A nanobody against the sulfurtransferase TusA

The starting design was a 117-residue nanobody that sat with its CDRs and one framework face against two helices and a loop of TusA, a sulfurtransferase from Burkholderiales. The structures and binding effects described here were all computed, and none is an experimental result.

Target sequence: MEFQKEVDASGLNCPLPILRAKKALAEMQSGEVLHIIATDPGSARDFSAFAKQTGNELIESREEGKTFHFLMRRR

Starting nanobody: EVQLVESGGGLVQPGGSLTLSCAASGFTIRGSVVAWYRQAPGKKRELVAFIDDDGDTFYMDSVKGRFTISRDNAKNSVYLQMNSLRAEDTAVYYCAASRERNGQRSWGQGTLVTVSS

Predicted starting complex, target first:
Amino acid sequence: MEFQKEVDASGLNCPLPILRAKKALAEMQSGEVLHIIATDPGSARDFSAFAKQTGNELIESREEGKTFHFLMRRR
Amino acid sequence: EVQLVESGGGLVQPGGSLTLSCAASGFTIRGSVVAWYRQAPGKKRELVAFIDDDGDTFYMDSVKGRFTISRDNAKNSVYLQMNSLRAEDTAVYYCAASRERNGQRSWGQGTLVTVSS
């Protein structure tokens, strides 16, 4: 899926991946897609909760080895 | 020495309230995201809430609407107001400060919250 911005939060621990995604989304237009890369073990739960709380759409959530990939649409 | 000290834990009945405090010394919390975590017996430590340097807050679903995180940079402290407490909130609560620039994290030693009849 095409995305307009990427945040590589690999190696960062909770809650920094969320914080980096939040700051990136604030710079984006409604409907644009952010790709997030994270390695913190709690990331899938964290980003699911973040999407619900902020109204951004979690389009994709996948895990490849120790790396998580999320696609989130700016509300 | 960099230090975070939690306080305010105790025994409380279901439906009750407690306020936890996290006081930092040896560094300023300006420039840090501060988070509360909790660890129940036999479970992994889990995120509860965080507040960033801008004052924006984030809560996990299990506590949203019941807990409020706040910061007072002048007192170098962060607080967790816990209302409508439930038995499942029983845990040792830890605060942690992470530098937003480089991710350097400092942990407190924890404060016990027990919610029981």
């Amino acid at each position: 899926m095409e995305f307009q911005k990427e945040v590589d939060a690999s190696g960062l621990n909770c809650p920094l991946p969320i914080l980096r995604a939040k700051k990136a989304l604030a710079e984006m237009q409604s409907g644009e897609v952010l790709h997030i890369i994270a390695t913190d073990p709690g990331s899938a739960r964290d980003f699911s909760a973040f999407a619900k709380q902020t109204g951004n759409e979690l389009i994709e959530s996948r895990e490849e080895g120790k790396t998580f990939h999320f696609l989130m649409r700016r509300r | 020495e960099v230090q975070l000290v939690e306080s305010g834990g105790g025994l409380v009945q279901p439906g009750g309230s407690l306020t936890l405090s996290c006081a930092a010394s040896g560094f300023t919390i300006r420039g840090s995201v501060v988070a509360w975590y909790r660890q129940a017996p036999g479970k992994k430590r889990e995120l509860v809430a965080f507040i960033d340097d801008d004052g924006d807050t984030f809560y996990m679903d299990s506590v949203k609407g019941r807990f409020t995180i706040s910061r007072d940079n002048a007192k170098n402290s962060v607080y967790l107001q816990m209302n409508s407490l439930r038995a499942e909130d029983t845990a040792v609560y830890y605060c942690a400060a992470s530098r937003e620039r480089n991710g350097q994290r400092s942990w407190g030693q924890g404060t016990l919250v027990t919610v029981s009849s």

With each chain numbered sequentially, the nanobody's Val33, Ala35, Tyr37, Leu47, Phe50 and Arg105 surrounded the target's Asn13–Pro15 loop. Ser98 and Glu100 of CDR3 met the target helix that follows, whose Lys22 paired with Asp52 and Asp56 of CDR2. The binder's Phe58 lay on the other helix, against target Ala49, Phe50 and Gln53. Each candidate was built on the baseline, the best design up to that point.

1. With Q104R installed, the nanobody was predicted to be an equivalent binder. Neither side chain at this CDR3 position made steady contact with the target, and the starting design remained the baseline.

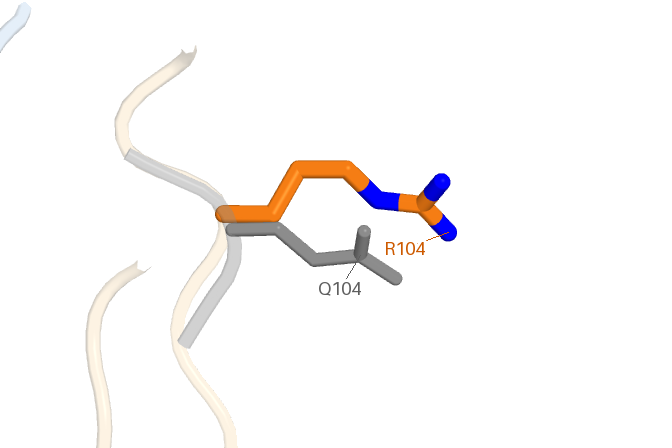
Q104R is shown with the old side chain gray and the new one orange; target residues, blue in these close-ups, are too distant to appear here. Here and below, any dashes link polar atoms that lie close in one sampled model; a bond that most other predictions lack is treated as absent in the text.

2. G103F produced looser modelled binding than the baseline. This CDR3 glycine had grazed target Leu16, while the ring only brushed target Asn13. The nanobody shifted, losing its Tyr37 hydrogen bond and Leu47 packing at target Cys14, which suggested that the bulk was hard to accommodate.

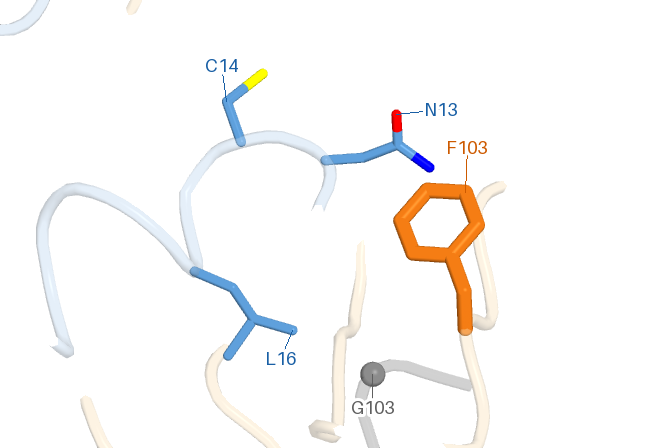
G103F is shown with target Asn13, Cys14 and Leu16.

3. With F50Y and G103R, predicted affinity fell sharply. The binder's Phe50 had rested on target Pro15 and Ile18, where a hydroxyl might be costly to bury. However, the complex could not be modelled reliably, and either mutation could have been responsible.

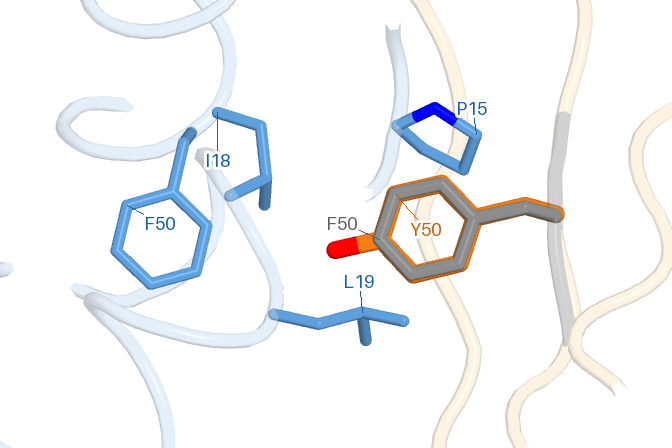
F50Y is shown with target Pro15, Ile18, Leu19 and Phe50.

4. Upon R105Y, the complex was predicted to form less readily. The CDR3 arginine had lain against target Asn13 and hydrogen-bonded to the Cys14 backbone. Tyrosine settled on target Pro15 and Leu16 instead, apparently too little to offset those losses and that of binder Glu100's backbone hydrogen bond to target Arg20.

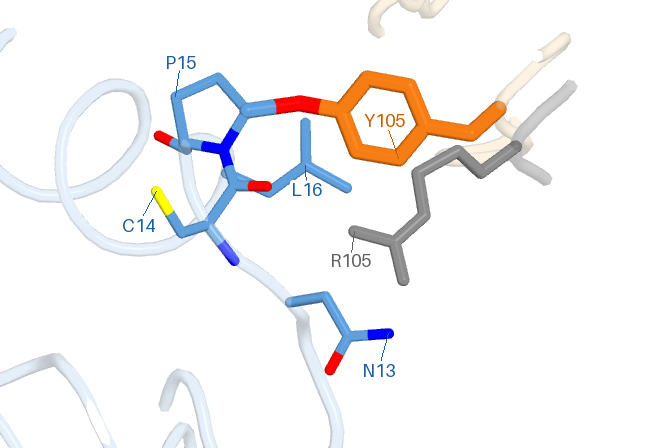
R105Y is shown with target Asn13, Cys14, Pro15 and Leu16.

5. The variant with D54G and D56Y was a stronger predicted binder and became the baseline. In CDR2, Gly54 gave up a marginal contact with target Lys22, while Tyr56 kept the packing against that lysine without the salt bridge. The binder's Phe50 also reached target Leu19. A ring along the lysine's aliphatic stem may have been worth more than another carboxylate, though this candidate did not separate the mutations.

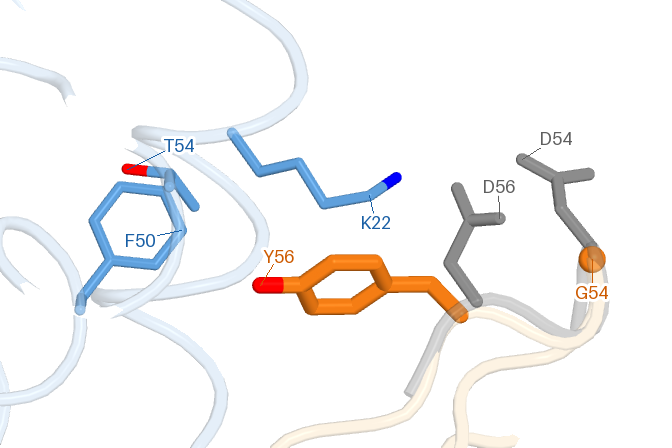
D56Y and D54G are shown with target Lys22, Phe50 and Thr54.

6. With S98E and R105K installed, the nanobody was a far inferior binder in the prediction. Glu98 still touched target Leu16, perhaps placing a charge unfavorably against it. Lys105 barely reached target Cys14 and reproduced neither the arginine's packing nor its hydrogen bond, so both mutations were suspect.

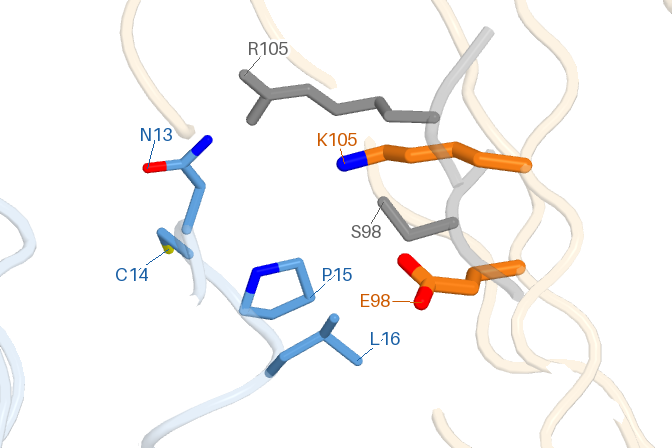
R105K and S98E are shown with target Asn13, Cys14, Pro15 and Leu16.

7. F58L produced tighter computed binding and was carried forward. The smaller CDR2 side chain kept its hold on target Phe50 and Gln53, and the binder's Tyr56 now reached that same phenylalanine. Leucine may have made room for its neighbor, outweighing the loss of binder Arg105's hydrogen bond to target Cys14.

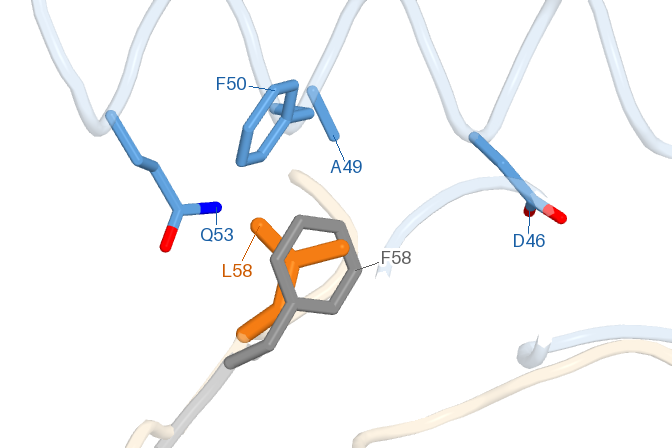
F58L is shown with target Asp46, Ala49, Phe50 and Gln53.

8. With G103E, predicted affinity fell. Glutamate found no steady partner where glycine had skimmed target Leu16, and the binder's Arg105 actually regained its hydrogen bond. The contacts did not explain the decline; CDR3 may depend on glycine's backbone freedom.

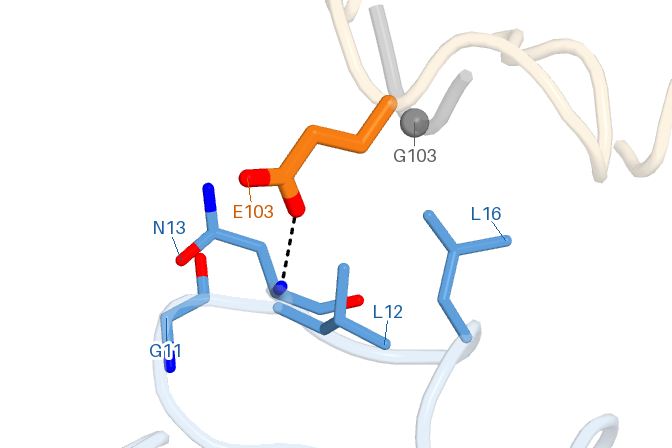
G103E is shown with target Gly11, Leu12, Asn13 and Leu16.

9. Upon Y56D, the modelled complex formed much less readily. Tyrosine had covered target Lys22 and Phe50, whereas aspartate scarcely reached the lysine. The pose shifted, and the binder's Asp52 lost its salt bridge. Since Gly54 was still present, this reversion showed that the tyrosine itself mattered.

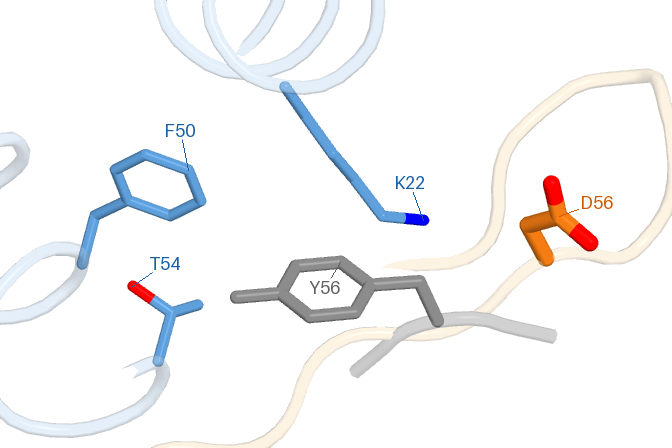
Y56D is shown with target Lys22, Phe50 and Thr54.

10. The N102T variant was predicted to bind more strongly and became the baseline. Neither residue at this CDR3 position engaged the target steadily, so the contacts offered no explanation, although an effect on loop shape was possible.

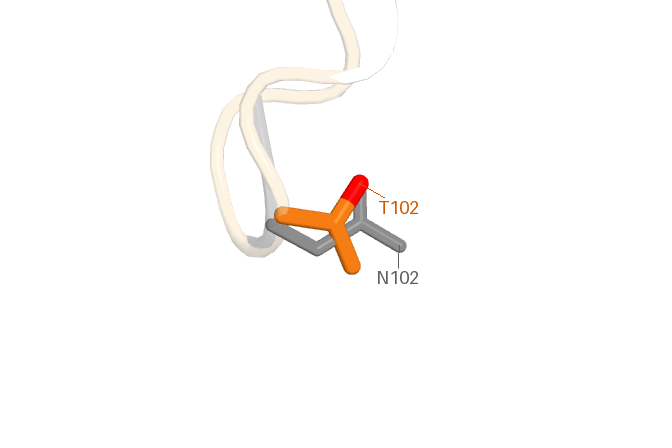
N102T is shown with no target residue near enough to draw.

11. With S32L and R105Q installed, the nanobody was modelled as an inferior binder. Position 32 in CDR1 stayed off the target, while Gln105 exchanged packing on target Asn13 for a hydrogen bond to the Cys14 backbone. The binder's Asp52 also lost its salt bridge to target Lys22, a plausible cost that this pair could not assign to either mutation.

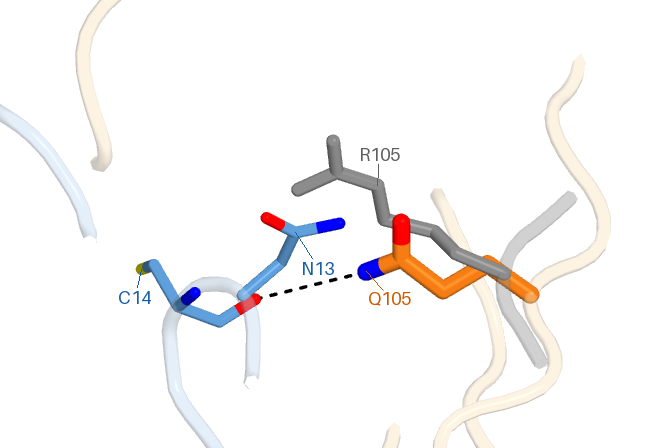
R105Q is shown with target Asn13 and Cys14.

12. S98T produced looser predicted binding. Threonine rested on target Leu16 as serine had, but binder Glu100's backbone hydrogen bond to target Arg20 disappeared. Even one added methyl group may have nudged CDR3 out of place.

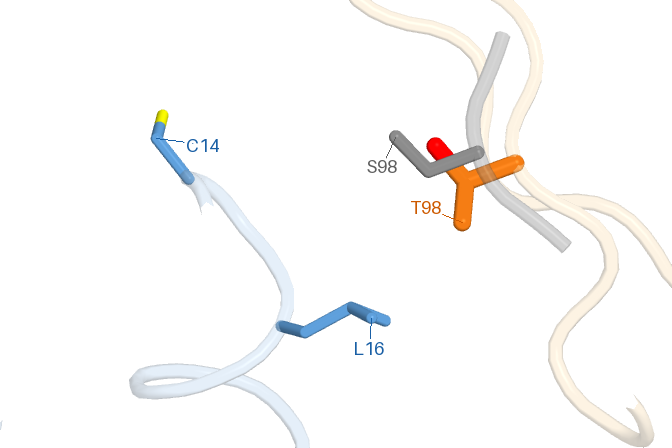
S98T is shown with target Cys14 and Leu16.

13. With G103E, now beside Thr102, computed affinity fell again. This time glutamate packed against target Leu12 and Leu16, but the binder lost Leu58's contact with target Ala49 and Glu100's hydrogen bond to target Arg20. The extra local contact apparently did not repay the loss of glycine.

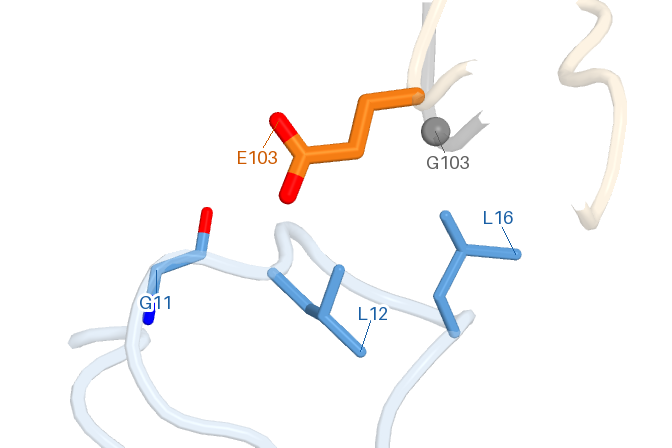
G103E is shown with target Gly11, Leu12 and Leu16.

14. Upon L58F and R99D, the complex was expected to form less readily. The restored ring kept target Ala49 and Phe50 but lost Gln53, and the binder's Tyr56 came off target Phe50, consistent with crowding in CDR2. Position 99 only skimmed target Leu16 either way, though its charge reversal could have contributed.

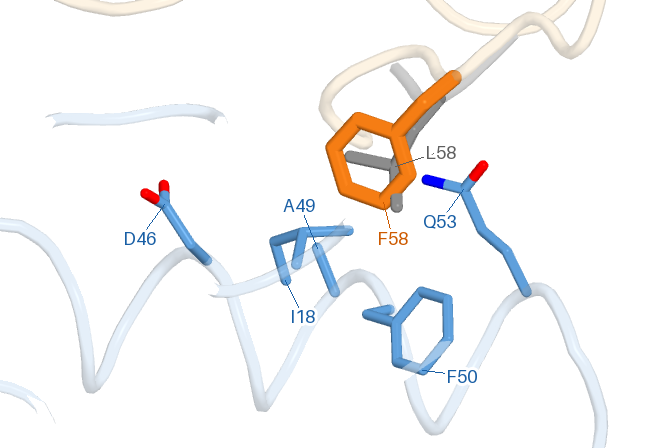
L58F is shown with target Ile18, Asp46, Ala49, Phe50 and Gln53.

15. The S32L variant was a weaker predicted binder than the baseline. Neither side chain held the target, yet the binder's Val33, Leu47 and Asp52 lost contacts with target Pro15, Cys14 and Lys22, respectively. This apparently indirect effect could also have accounted for candidate 11.

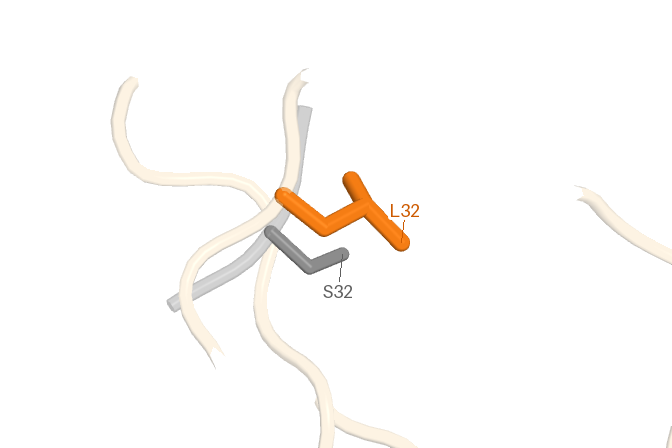
S32L is shown with no target residue near enough to draw.

16. With V33W and T57L installed, the nanobody was predicted to be a far inferior binder. Tryptophan added target Leu16 to valine's partners, Pro15 and Leu19, while binder position 57 stayed at the edge of target Gln53. The binder's Leu47 and Glu100 lost their contacts, as if the indole had wedged the surfaces apart, but it was not tested alone.

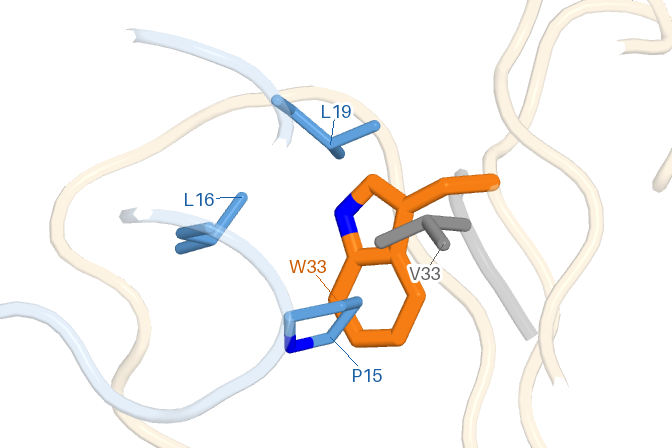
V33W is shown with target Pro15, Leu16 and Leu19.

17. Y59N with R101H produced much looser modelled binding. Asn59 kept the backbone hydrogen bond to target Gln53, and His101 lost only a glancing contact with target Arg20. The damage may have been indirect, since the binder's Lys64 left target Gln53 and its Glu100 lost the hydrogen bond to target Arg20. Neither mutation could be singled out.

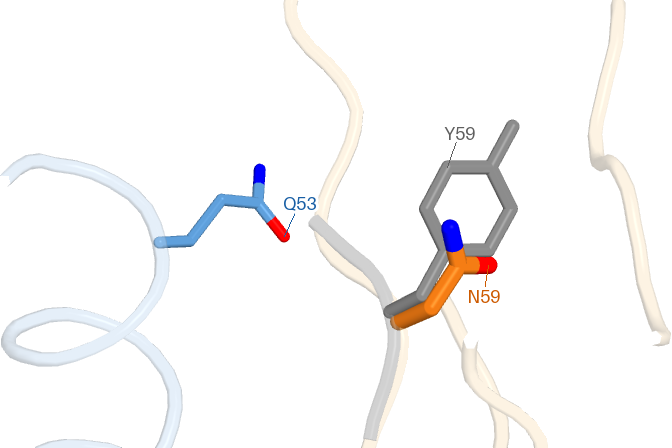
Y59N is shown with target Gln53.

18. With Y56N, predicted affinity fell steeply. Tyrosine had spanned target Lys22, Phe50 and Thr54, while asparagine merely brushed the lysine. Because a neutral side chain had now failed as aspartate did, the missing ring was a likelier cause than charge.

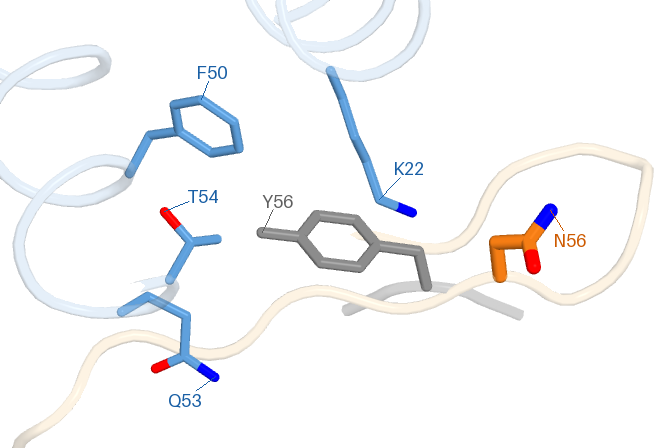
Y56N is shown with target Lys22, Phe50, Gln53 and Thr54.

19. Upon E100F, the computed complex formed far less readily. Phenylalanine kept the contact with target Leu19 and leaned on target Arg20, but the backbone hydrogen bond there was lost, as was binder Asp52's salt bridge. This basic stretch of helix probably suited a carboxylate better than a ring.

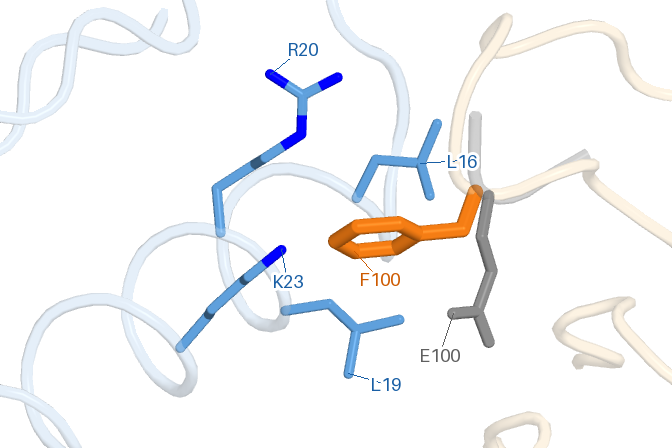
E100F is shown with target Leu16, Leu19, Arg20 and Lys23.

The best design was candidate 10, which carried D54G, D56Y, F58L and N102T. Its interface was modelled with confidence, and it was predicted to bind far better than the starting nanobody.

Final nanobody: EVQLVESGGGLVQPGGSLTLSCAASGFTIRGSVVAWYRQAPGKKRELVAFIDDGGYTLYMDSVKGRFTISRDNAKNSVYLQMNSLRAEDTAVYYCAASRERTGQRSWGQGTLVTVSS

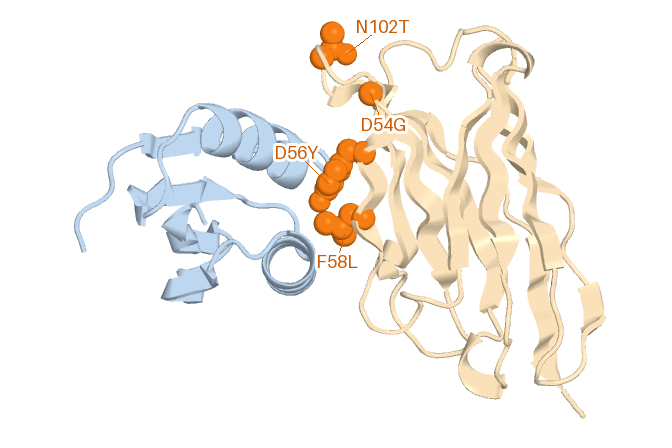
The final complex is shown with the target pale blue, the binder pale orange and the side chains that differ from the start as orange spheres.

Against this target, the predictions favored an aromatic residue at binder position 56, lying across target Lys22, Phe50 and Thr54, with the more compact leucine beside it at 58. Around target Cys14, Pro15 and Leu19, the interface rested on the binder's largely hydrophobic Val33, Tyr37, Leu47 and Phe50. The binder's Glu46, Asp52 and Asp61 supplied salt bridges to target Arg45, Lys22 and Lys52, although these acids were never varied. In CDR3, the predictions preferred a small serine at 98, glutamate at 100, threonine at 102, glycine at 103 and arginine at 105. They disfavored short polar side chains at 56, rings at 100 or 105, and added bulk at 32, 98 or 103, even where the new side chain touched more of the target.